Client: The target is putative nuclease ybcO from Enterobacteria phage 82: MADLRKAARGRECQVRIPGVCNGNPETSVLAHIRLTGLCGTGTKPPDLIATIACSACHDEIDRRTHFVDAGYAKECALEGMARTQVIWLKEGVIKA

The starting antibody Fv, numbered sequentially along its heavy (H:) and light (L:) chains, is: VH: QVQLVESGGGVVQPGRSLRLSCAASGFTFSSHDMHWVRQAPGKGLEWVAVIWFYHGEKYSVDSVKGRFTISRDNSKNTLFLQMNSLRAEDTAVYYCAKVDRSGGRNLAMDVWGQGTTVTVSS VL: QSVLTQPPSVSAAPGQKVTISCSGSSSKDLYLYPSWYQQLPGTAPKLLIYDNNKRASGIPDRFSGSKSGTSTTLGITGLQTGDEADYYCGTLYVRKHSYVFGGGTKLTVL

Predicted starting complex, target first:
Amino acid sequence: MADLRKAARGRECQVRIPGVCNGNPETSVLAHIRLTGLCGTGTKPPDLIATIACSACHDEIDRRTHFVDAGYAKECALEGMARTQVIWLKEGVIKA
Amino acid sequence: QVQLVESGGGVVQPGRSLRLSCAASGFTFSSHDMHWVRQAPGKGLEWVAVIWFYHGEKYSVDSVKGRFTISRDNSKNTLFLQMNSLRAEDTAVYYCAKVDRSGGRNLAMDVWGQGTTVTVSS
Amino acid sequence: QSVLTQPPSVSAAPGQKVTISCSGSSSKDLYLYPSWYQQLPGTAPKLLIYDNNKRASGIPDRFSGSKSGTSTTLGITGLQTGDEADYYCGTLYVRKHSYVFGGGTKLTVL
């Protein structure tokens, strides 16, 4: 398993919340997505359950900011995860 | 000075095409989302289309999908609206407007042009 | 019909205060902080208020924005005859990646 946190740096945001996304790949990190049953309280989700996210989208999906509905932010995060996983598969970072 | 100047409006028959241009000056064009907004005579504002500074993604109002195409040329600081298959209900003043995205998050259309008039009549 | 609802008109005397409301039909679909635009007769719109309560450059402090629940409000105090215009709220319909304006409010100063 490649270092997904390192692989995410410098990449275009995959969350892309309209009006929130800053479009600056220099701010991008691997942002973990909390889903029921995938991690315990105080435990980070696996790096596979994560999305490449710019700093602004990362703040929004973590609910540090509230510019869009929480449900919509979560949908964007899950779409970002799907796009991120396609990138990992395409580049051989992960194998299906 | 920050400025947007629309051109290309005119009187045309239904079914014809027009291409609107919006010349931008006084700011870094490539760091801005660009919008077209129209206003039919005696009516309110209707958003038409956006082209994001990021990825060049484009979106438009349902009533113009398939007929209108927004585009930009960052090297010429110019926004375009290609309008095909024009209809009488497309008659309006067309404004371009900008959103400064250089600081990231923003939706505010902070500068508008003075508009160009499109009249579609037989 | 617009997803943002404004009263079609409001009126007040010079020197008084007026408010104009902007209500979304569903907050789930909208960016939560609309902007406000003024359109004087025969002119292009101009930005008044963004990010809920921030005034655009050059806008006097008698223009204000606020939010209460699902409704956003433009306030104008010390009304002048030059404030007679159409006022629009606008925001993003996030699921469609499209911008929307309210129907507009005609302010009459009498």

Consultant: All structures here are predicted, and the binding outcomes are computed from them, not measured.

Client: What does H:N106Q/L:L32D do to complex formation?

Consultant: It is predicted to be disfavoured. H:N106 only grazes target G19, and glutamine finds no steady contact. L:D32 keeps leucine's backbone hydrogen bond and packing with target F67. A charge beside that ring may be costly, but neither mutation is isolated.

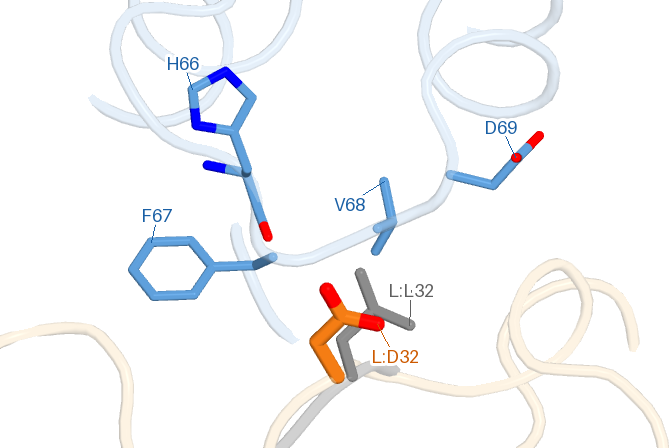
L:L32D, old side chain gray and new orange, with target H66, F67, V68 and D69 in blue. Dashes in these pictures mark polar contacts in a single prediction; a bond that most other predictions lack is treated as absent in the text.

Client: Would H:W52M/L:V94E bind better or worse than the baseline?

Consultant: Worse, by prediction. Methionine loses H:W52's faint touch on target P18. L:E94 keeps the backbone bond to target Y72 and adds packing on P18 and V68, plausibly poor surroundings for a carboxylate. Elsewhere, contacts with target P18, G19 and C21 disappear, though others form.

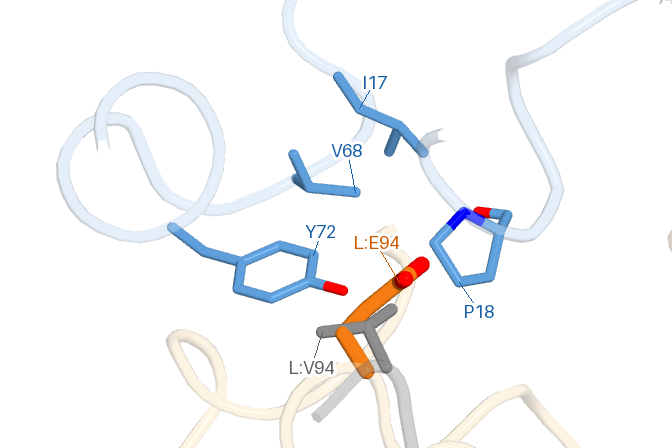
L:V94E with target I17, P18, V68 and Y72.

Client: Verdict on H:R101M/L:V94M?

Consultant: Strongly detrimental in the model. H:M101 cannot make arginine's hydrogen bond to the target's C21 backbone. L:M94 packs against target V68 and Y72 but loses valine's backbone bond to Y72. Either loss could contribute.

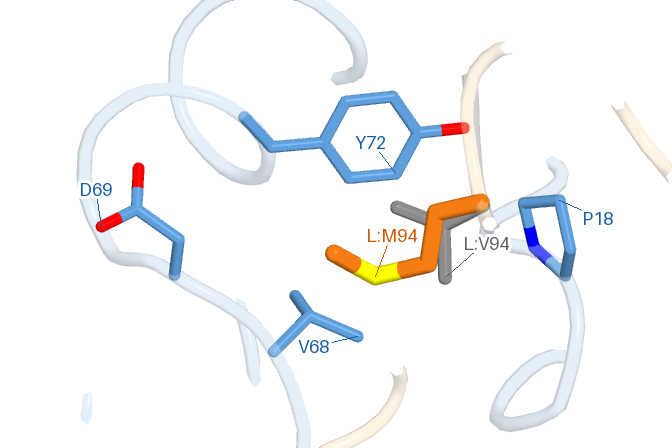
L:V94M with target P18, V68, D69 and Y72.

Client: Does H:R105S/L:Y31V improve complementarity?

Consultant: No, predicted binding worsens. H:R105 lies against target V20 and F67, and L:Y31 against G19 and F67. Their small replacements only skim the target, suggesting this patch needs large side chains to cover it.

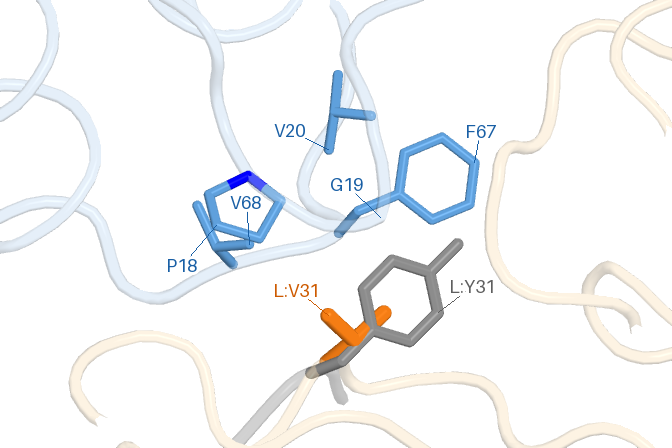
L:Y31V with target P18, G19, F67 and V68.

Client: How does L:V94F/L:R95K affect complex formation?

Consultant: It is predicted to be strongly disfavoured. Both original residues rest on target Y72, and L:R95 forms a salt bridge with E75. Phenylalanine may crowd the site, or lysine may poorly mimic arginine's flat end, but the pose is too uncertain to tell.

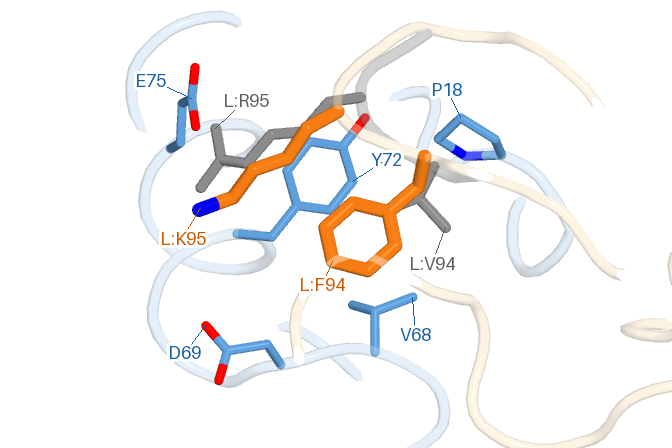
L:V94F/L:R95K with target P18, Y72 and E75.

Client: Is H:R105Y/L:H97D better or worse than the baseline?

Consultant: Far worse, the model says, with no reliable pose. The mutations replace H:R105's cover over target V20 and F67 and L:H97's ring against P18. Aspartate seems a poor partner for nonpolar proline, though tyrosine could share the blame.

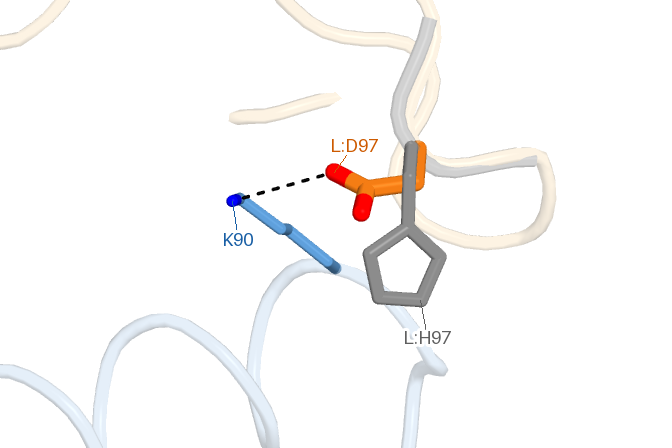
L:H97D with target K90, the old binder laid onto the new pose.

Client: Your verdict on L:Y31E/L:Y33I?

Consultant: Predicted to be very detrimental. Both tyrosines contact target F67, and L:Y31 also covers G19. Removing both rings probably dismantles the aromatic seat for F67, although the mutant cannot be placed confidently.

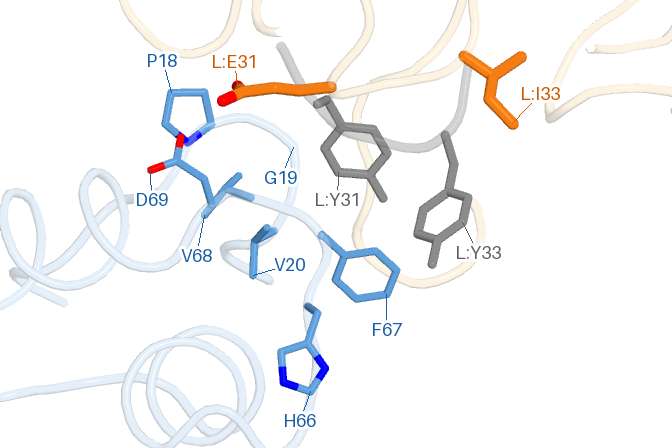
L:Y31E/L:Y33I with target G19, F67 and their neighbours.

Client: Does L:L32R/L:V94W give a better fit?

Consultant: No, modelled binding weakens. L:R32 hydrogen-bonds to the backbone of target H66 and F67 but gives up leucine's packing. L:W94 spreads across target P18, V68 and Y72, while L:Y33 leaves F67 and H:L107 leaves G19. The added bulk may displace other contacts.

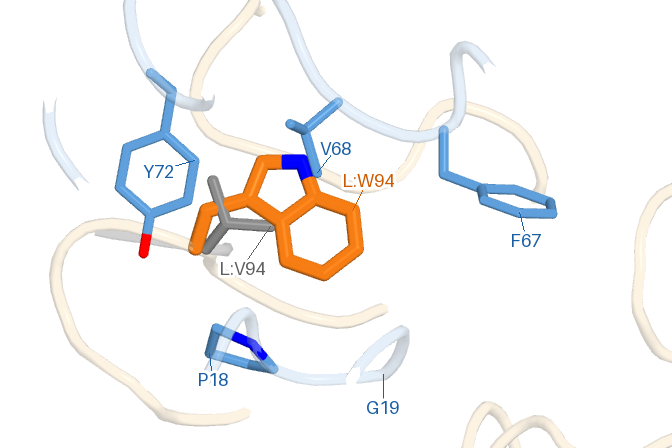
L:V94W with target P18, V68 and Y72.

Client: What do you expect for complex formation with H:H55E/L:L32N?

Consultant: It is expected to be disfavoured. H:E55 trades histidine's hydrogen bond to target E12 for a salt bridge with R16. L:N32 keeps leucine's contacts and adds bonds to the backbone of target H66 and F67. These contacts don't explain the decline.

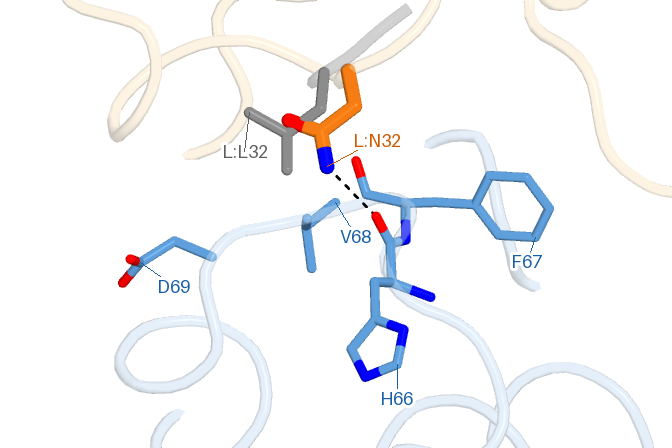
L:L32N with target H66, F67, V68 and D69.

Client: Would L:L32H/L:L92I bind better or worse?

Consultant: Slightly better, by prediction, so it becomes the baseline. L:H32 preserves the backbone bond and packing with target F67 and also reaches V68. L:I92 sits against target P18 as leucine did. The ring's broader contact may help, but the mutations aren't separated.

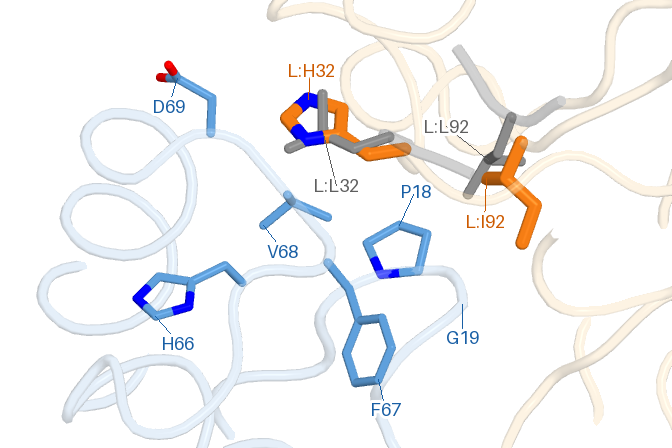
L:L32H/L:L92I with target P18, F67 and V68.

Client: Verdict on H:H55F/H:N106Q?

Consultant: About neutral in the model, so the baseline stands. There, H:H55 both packs against and hydrogen-bonds to target E12 and R16. Phenylalanine keeps only the packing, hinting that a ring does much of the job. Neither residue at H:106 holds a steady contact.

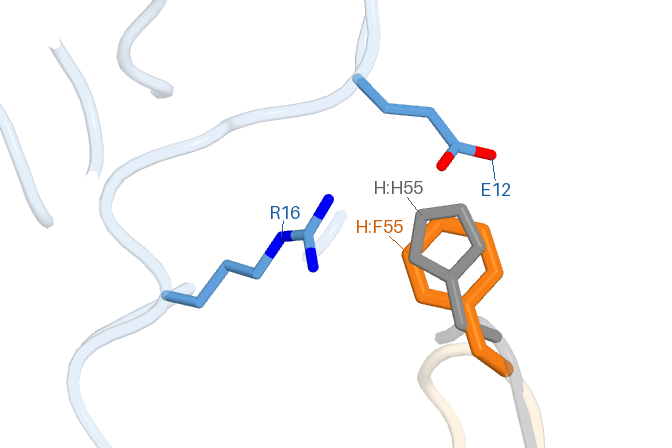
H:H55F with target E12 and R16.

Client: Does H:W52Y/H:N106Q improve complementarity?

Consultant: Yes, predicted binding improves, and both mutations join the baseline. H:Y52 touches target P18 less than tryptophan did, and H:Q106 merely brushes G19. The benefit may be indirect: H:R105 gains a bond to the target's G19 backbone, H:Y54 meets E12, and L:V94 meets P18. H:R101's bond to target C21 goes, so it appears dispensable.

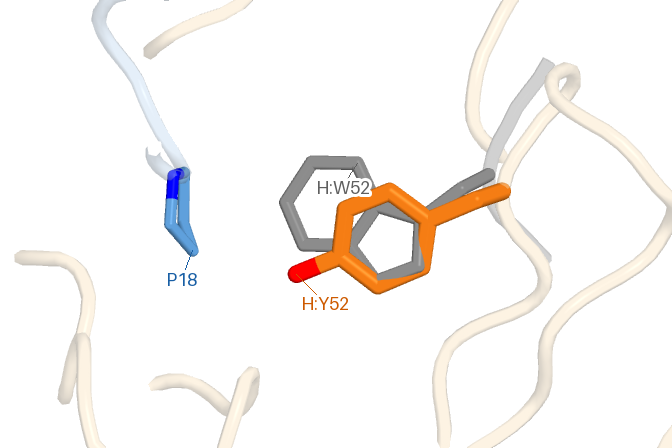
H:W52Y with target P18.

Client: What does H:D100L/H:L107V do to complex formation?

Consultant: It is predicted to be slightly favoured, and both carry forward. H:V107 covers target G19 as leucine did, while neither residue at H:100 steadily contacts the target. L:H32 gains a bond to the target's H66 backbone. A subtle shift in loop shape is possible, but the mutated residues' contacts don't explain the gain.

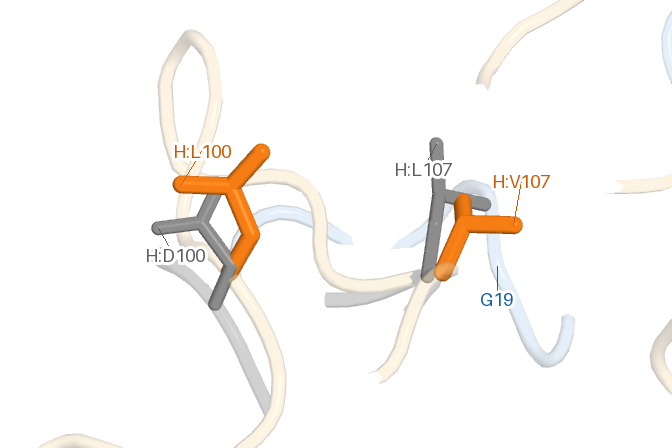
H:D100L/H:L107V with target G19.

Client: Would H:Q106S/L:H32M bind better or worse than that baseline?

Consultant: Slightly worse, as computed. Serine grazes target G19 just as glutamine does. Methionine retains the contacts with target F67 and V68 but cannot supply histidine's hydrogen bond to the H66 backbone, which may account for the small cost.

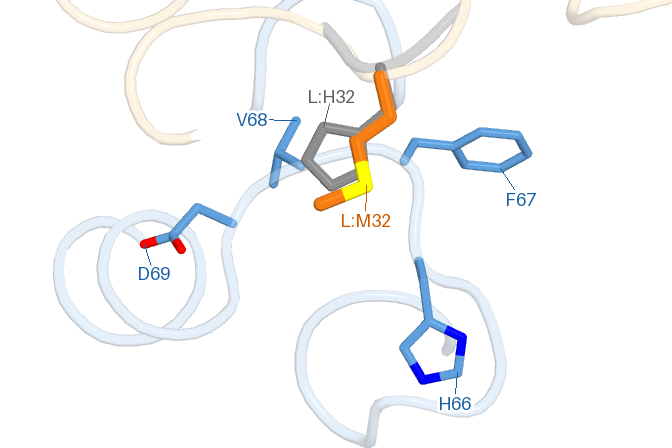
L:H32M with target H66, F67, V68 and D69.

Client: How do you judge H:H55F/L:H32P?

Consultant: Severely detrimental, by prediction. Proline has no backbone NH, and L:P32 loses the bonds to target F67 and H66, along with V68 packing. H:F55 loses its hydrogen bonds and rests on target Q14 and R16. Since H:H55F was tolerated in an earlier pair, proline is the likelier cause.

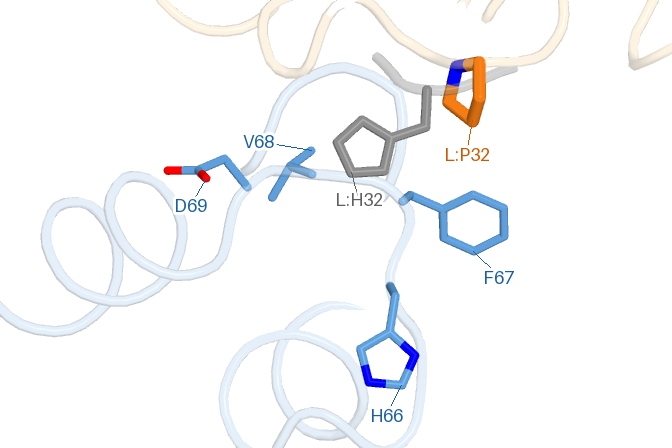
L:H32P with target H66, F67, V68 and D69.

Client: Does H:H55Y/H:E57Q improve the fit?

Consultant: No, predicted binding is about unchanged, and the baseline stays. H:Y55 keeps only the packing against target R16, and H:Q57 loses glutamate's salt bridge to it. These polar contacts seem to add little, perhaps because water competes for them.

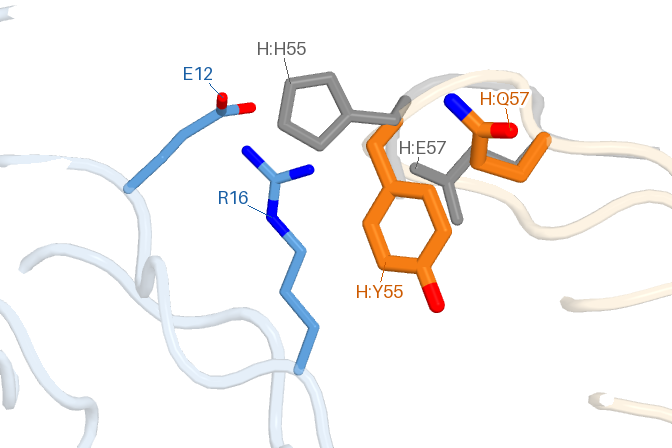
H:H55Y/H:E57Q with target E12 and R16.

Client: Which design comes out best overall?

Consultant: The one carrying H:W52Y/H:D100L/H:N106Q/H:L107V/L:L32H/L:L92I. It is predicted to bind far better than the start, with a confidently modelled interface: VH: QVQLVESGGGVVQPGRSLRLSCAASGFTFSSHDMHWVRQAPGKGLEWVAVIYFYHGEKYSVDSVKGRFTISRDNSKNTLFLQMNSLRAEDTAVYYCAKVLRSGGRQVAMDVWGQGTTVTVSS VL: QSVLTQPPSVSAAPGQKVTISCSGSSSKDLYHYPSWYQQLPGTAPKLLIYDNNKRASGIPDRFSGSKSGTSTTLGITGLQTGDEADYYCGTIYVRKHSYVFGGGTKLTVL

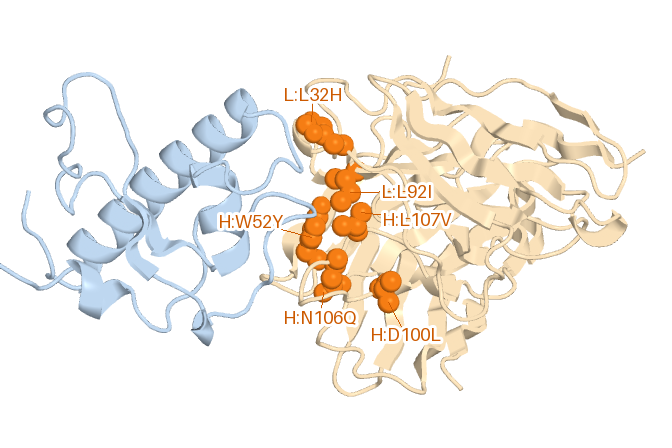
The final complex, target pale blue and binder pale orange, with side chains that differ from the start as orange spheres.

Client: So what does this target want from a binder?

Consultant: The predictions favour close packing around two target loop segments, P18 to V20 and H66 to V68. Target F67 is best surrounded by large side chains: aromatic L:Y31 and L:Y33, and long H:R105. Histidine suits L:32, combining packing and a side-chain hydrogen bond with the backbone bond to F67. Compact, nonpolar L:I92, L:V94 and H:V107, with the L:H97 ring, cover target P18 and G19, while L:R95 engages Y72 and E75 on the target's helix. The edge at target E12 and R16 looks more forgiving, accepting several rings at H:55.

The predictions argue against proline at L:32, larger or charged residues at L:94, acids against the nonpolar patch, and smaller side chains around target F67. Every mutant pairs two mutations, so these preferences for single positions remain inferences.